# Side-chain replacements in a minibinder against Tcr_1902

The starting design was a 63-residue helical minibinder modelled against the nucleotide-binding protein Tcr_1902 from Hydrogenovibrio crunogenus.

Target sequence: MPSFDIVSELDQHELTNAVDQANKEVTTRYDFKGTDSSFELKESMVTLKTESEFQLQQMLNILIEKANRRGIDVKCMEVKDPEIQLKTAKQVVEMKEGLDAPLAKKIIKAIKESKIKVQAAKQEDTIRVTGKKRDDLQAVMQLLKGMEDLDMPLQFNNFRD

Starting design: GNLDPAEIKRRRELRTLLGETAETEAIIAALEAAGKPEEADTLHHYKLVLYVLKKQRRARRRQ

The binder's second helix supplied most of the interface. Its L48, V49, Y51 and V52 covered a hydrophobic patch around target I64 and V74, flanked by H45 against target N61 and E65 and by Q56 against target V79. Binder K55 hydrogen-bonded to the target backbone at K75 and M77, while R58 and R60 formed salt bridges with target D151 and D81, respectively. From the first helix, E20 rested on target Q57 and E13 lay near target D81.

Every structure and every effect on binding described here was computed, not measured. All replacements are in the binder, and each design was built from and compared with the current lead, initially the starting design.

## Design 1: E20Y

E20Y greatly reduced predicted binding. The glutamate had rested against target Q57, and with the bulkier tyrosine the binder could not be placed reliably, leaving no new contacts to explain the loss.

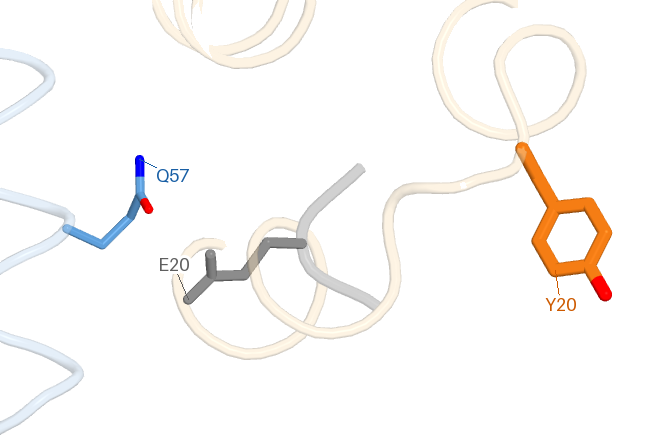
E20Y overlaid on the starting pose beside target Q57, with the old side chain gray, the new one orange and the target residue blue. Throughout, dashed lines are the polar contacts of just the one model drawn; some don't hold up in repeat predictions, and the text doesn't count them.

## Design 2: E20N+H45Y

E20N+H45Y was a much poorer predicted binder. It removed a charge beside target Q57 and enlarged the ring that had lain on target N61 and E65. No dependable pose emerged, and neither replacement could be blamed individually.

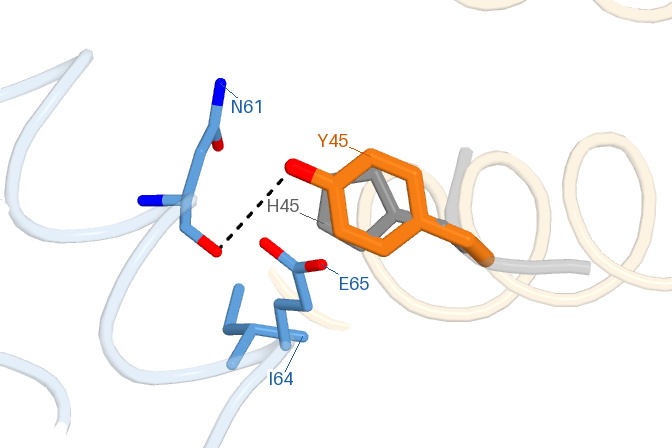
H45Y with target N61, I64 and E65.

## Design 3: E13R

With E13R, the modelled interface improved greatly. The glutamate had held a negative charge close to target D81, whereas arginine formed a salt bridge with target E53 and lay against the loop residue P82. Exchanging repulsion for attraction probably explained the gain, and this design became the current lead.

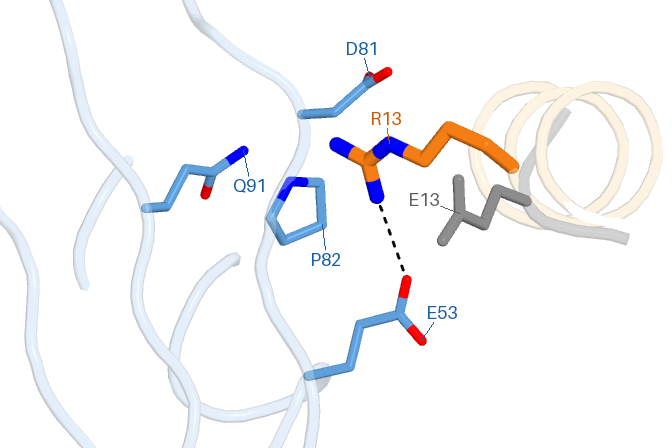
E13R among target E53, D81, P82 and Q91.

## Design 4: V49L

V49L came out far behind in the prediction. Valine had touched both N61 and I64 on a target helix; leucine kept only N61, while binder H45 picked up contact with I64. The longer side chain apparently fitted this space less well.

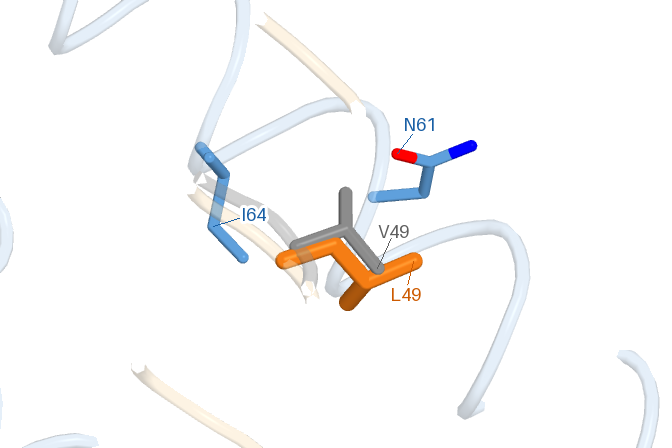
V49L with target N61 and I64.

## Design 5: T16S

T16S left predicted binding essentially unchanged. Threonine in the first helix had grazed target E53, and serine hydrogen-bonded to it. Such a bond may gain little when it displaces bonds to water. The current lead kept T16.

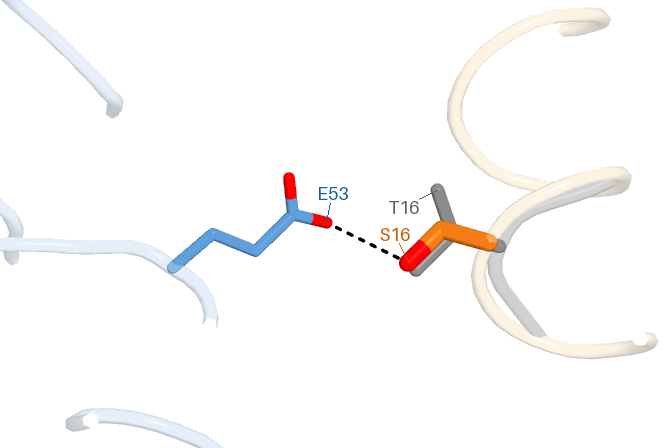
T16S beside target E53.

## Design 6: R13L

R13L sharply reduced predicted binding, and the binder's position became uncertain. Leucine could offer a nonpolar surface to target P82 but could not replace the salt bridge to target E53, suggesting that arginine did more than remove a repulsion.

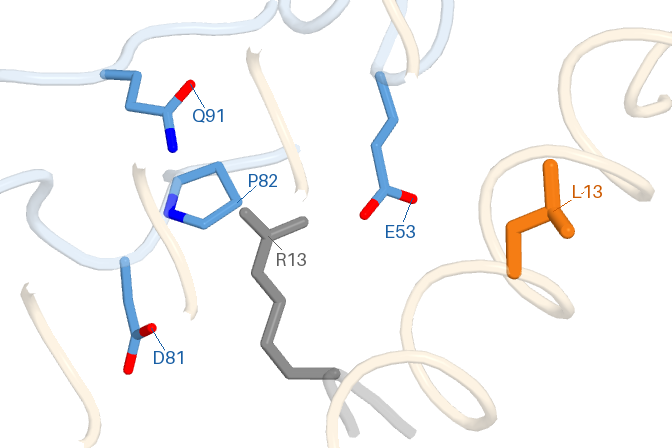
R13L overlaid on the current lead's pose, with target E53, D81, P82 and Q91.

## Design 7: L53V

The modelled interface deteriorated severely with L53V, which gave no reliable pose. Leucine had only brushed target Q57, too little contact to explain the result. It may have supported the binder's own structure, and valine is both shorter and less suited to a helix.

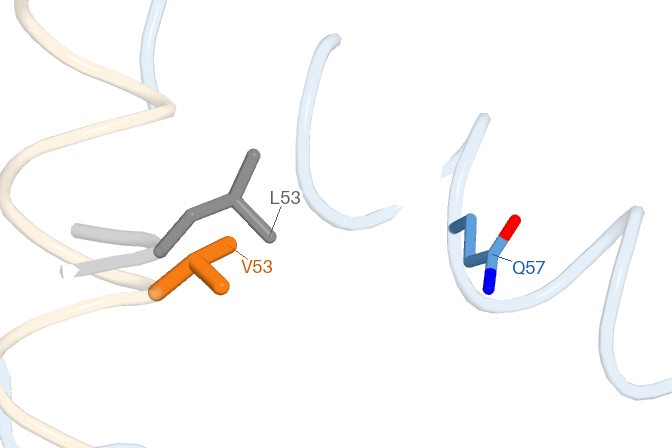
L53V beside target Q57.

## Design 8: R13K+K55I

R13K+K55I was a far poorer predicted binder and could not be positioned with confidence. Lysine retained the charge that had paired with target E53 but lacked arginine's broad guanidinium group. Isoleucine could not reproduce K55's hydrogen bonds to the target backbone at K75 and M77. Either change could have been responsible.

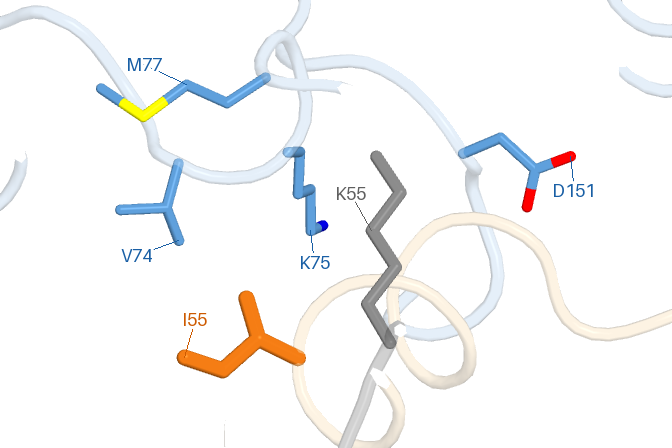
K55I with target V74, K75, M77 and D151.

## Design 9: R13K+V52D

R13K+V52D fell far behind in the prediction, with no trustworthy pose. Valine had covered target I64 and V74, where burying a charged aspartate would be costly. However, the arginine that reached target E53 was also gone, so the two effects could not be separated.

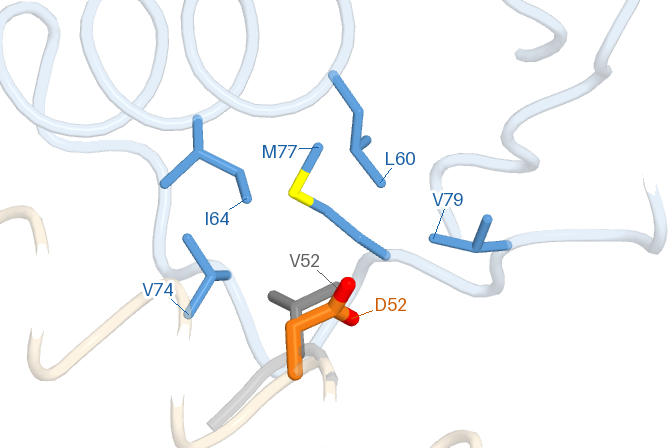
V52D overlaid on the current lead's pose, with target L60, I64, V74, M77 and V79.

## Design 10: R60E

Predicted binding improved with R60E. The local contacts did not explain this, since a salt bridge to target D81 gave way to neighbouring negative charges. Binder Q63 gained a hydrogen bond to D81, which may have compensated. This design, carrying E13R+R60E, became the current lead.

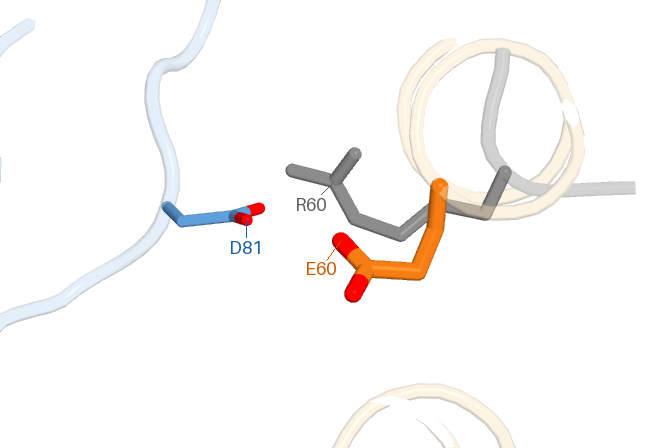
R60E beside target D81.

## Design 11: V49S

V49S made the modelled interface deteriorate greatly. Serine hydrogen-bonded to target N61 but gave up valine's packing against that residue and target I64. Together with V49L, this suggested that the position needed a compact nonpolar group touching I64.

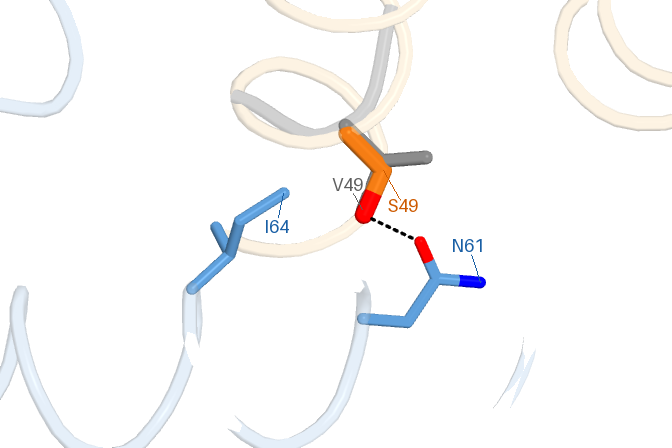
V49S with target N61 and I64.

## Design 12: H45Y+L48A

H45Y+L48A was a poorer predicted binder. Tyrosine kept histidine's contact with target E65 and added I64, but alanine retained only V74 of leucine's target partners I64, N68 and V74. New hydrogen bonds from binder H44 to target N68 and binder Q56 to target Q57 did not rescue the design. Lost leucine packing was a plausible cause, though it was not isolated.

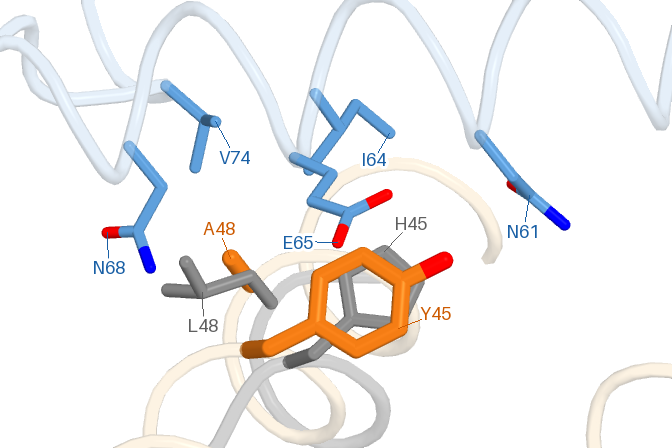
H45Y+L48A with target N61, I64, E65, N68 and V74.

## Design 13: H44Q

H44Q came out about level in the prediction and was not carried forward. Histidine had skimmed target N68, and glutamine made no lasting contact, consistent with a peripheral position.

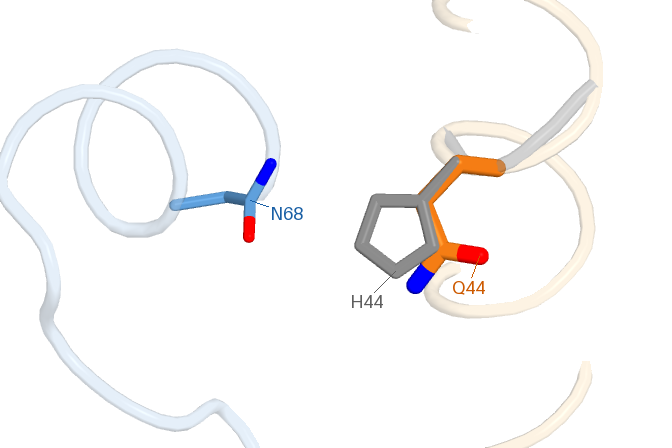
H44Q beside target N68.

## Design 14: L53D

Predicted binding was greatly reduced by L53D, and no credible pose remained. Again, leucine's marginal contact with target Q57 offered little explanation. Aspartate, like valine, favors a helix less than leucine does, which fitted a structural role.

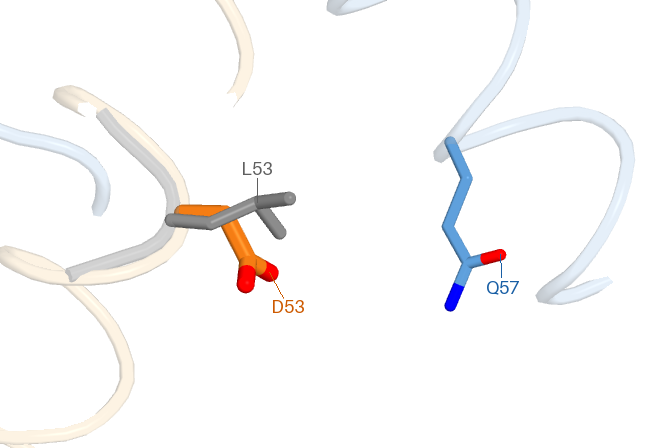
L53D beside target Q57.

## Design 15: K9M+R13M

K9M+R13M was a much poorer predicted binder. Position 9 lost its faint contact with target P82, while M13 lay against target D81 and P82 without the bridge to E53. Binder L48 also lost target I64, and Q63 its bond to target D81, although binder E20 gained a hydrogen bond to target Q57 and binder Y51 and K55 reached target D151. The missing arginine was a likely contributor, given R13L.

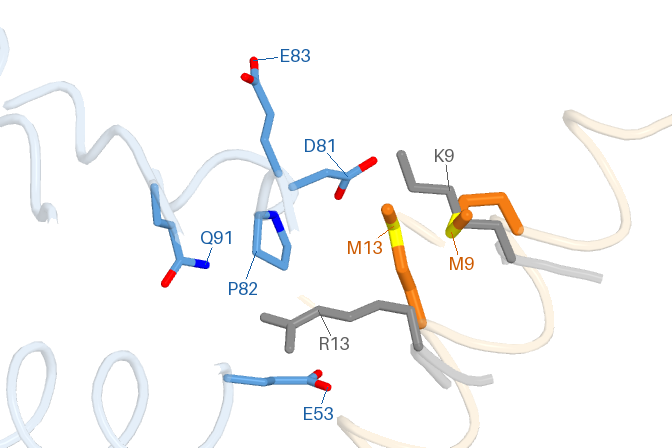
K9M+R13M with target E53, D81, P82, E83 and Q91.

## Design 16: L53P

L53P came out far behind in the prediction, without a reliable placement. Leucine had scarcely met target Q57, but proline lacks the backbone hydrogen that a helix needs. It probably disturbed the helix carrying most of the interface.

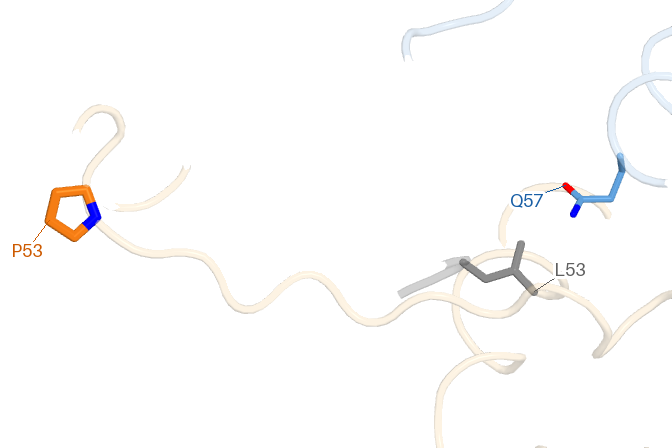
L53P overlaid on the current lead's pose, beside target Q57.

## Design 17: E20Y+R62A

The modelled interface improved with E20Y+R62A, and both replacements entered the current lead. Tyrosine kept the contact with target Q57 and extended to the aromatic target F54, while binder Y51 gained a hydrogen bond to target D151. Position 62 had no persistent target contact before or after.

Aromatic packing was a plausible explanation, but R62A could have acted indirectly. Since E20Y alone had fared badly in design 1, its effect appeared to depend on the other replacements present.

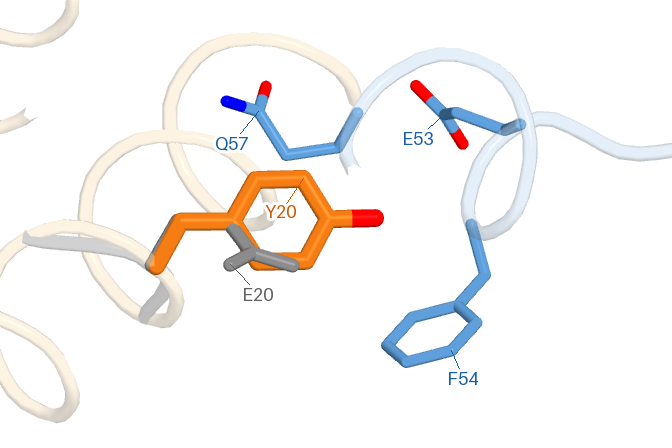
E20Y with target E53, F54 and Q57.

## Design 18: L48Y

L48Y greatly reduced predicted binding and left the pose unresolved. Leucine had nestled among target I64, N68 and V74, a site probably too tight for a large ring with a polar tip.

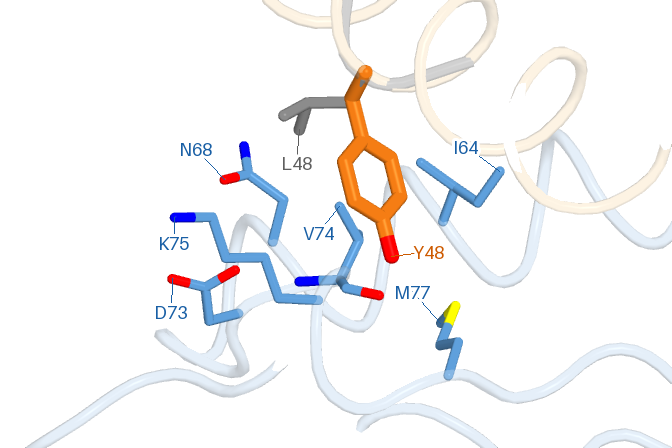
L48Y overlaid on the current lead's pose, with target I64, N68, D73, V74, K75 and M77.

## Design 19: D4S+E60V

With D4S+E60V, predicted binding was about the same, and neither replacement was kept. Position 4, in a loop, made no sustained target contact in either form. Valine removed the negative charge near target D81 and hardly touched it, suggesting that this repulsion had cost little.

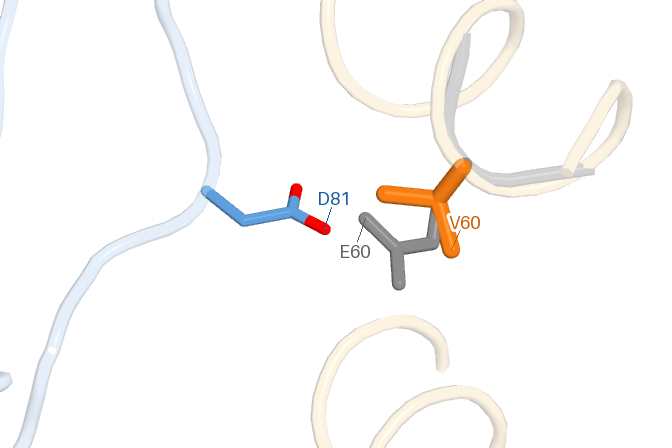
E60V beside target D81.

## What the predictions favor

The best predicted binder was design 17, which carried E13R+E20Y+R60E+R62A. It came out far ahead of the starting design, with a confidently modelled interface.

Final sequence: GNLDPAEIKRRRRLRTLLGYTAETEAIIAALEAAGKPEEADTLHHYKLVLYVLKKQRRAERAQ

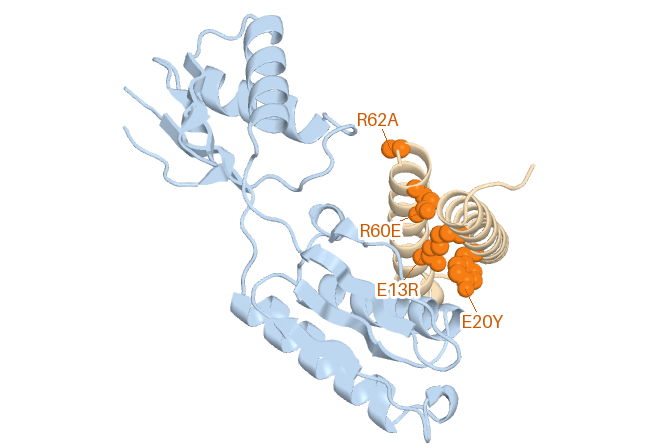
The final complex, with the target pale blue, the binder pale orange and side chains that differ from the start as orange spheres.

The predictions favor a helix that lays closely fitted nonpolar side chains over target I64 and V74: leucine at binder position 48, valine at 49 and, on less direct evidence, valine at 52. Around them, binder K55 bonds to the target backbone, and Y51 and R58 engage target D151, although none was tested alone. Leucine is also favored at 53, probably for structural support.

On the first helix, the clearest preference is for arginine at 13, which joins binder R12 in pairing with target E53. Tyrosine at 20 can cover target F54 and Q57, but was favored only alongside the other final replacements. Position 60 needs no salt bridge to target D81, and positions 4, 16 and 44 tolerated the changes tried.

The predictions argue against acidic or nonpolar residues at 13, resizing 48 or 49, a likely buried charge at 52, and poor helix formers at 53. An added hydrogen bond did not make up for lost packing on the hydrophobic patch.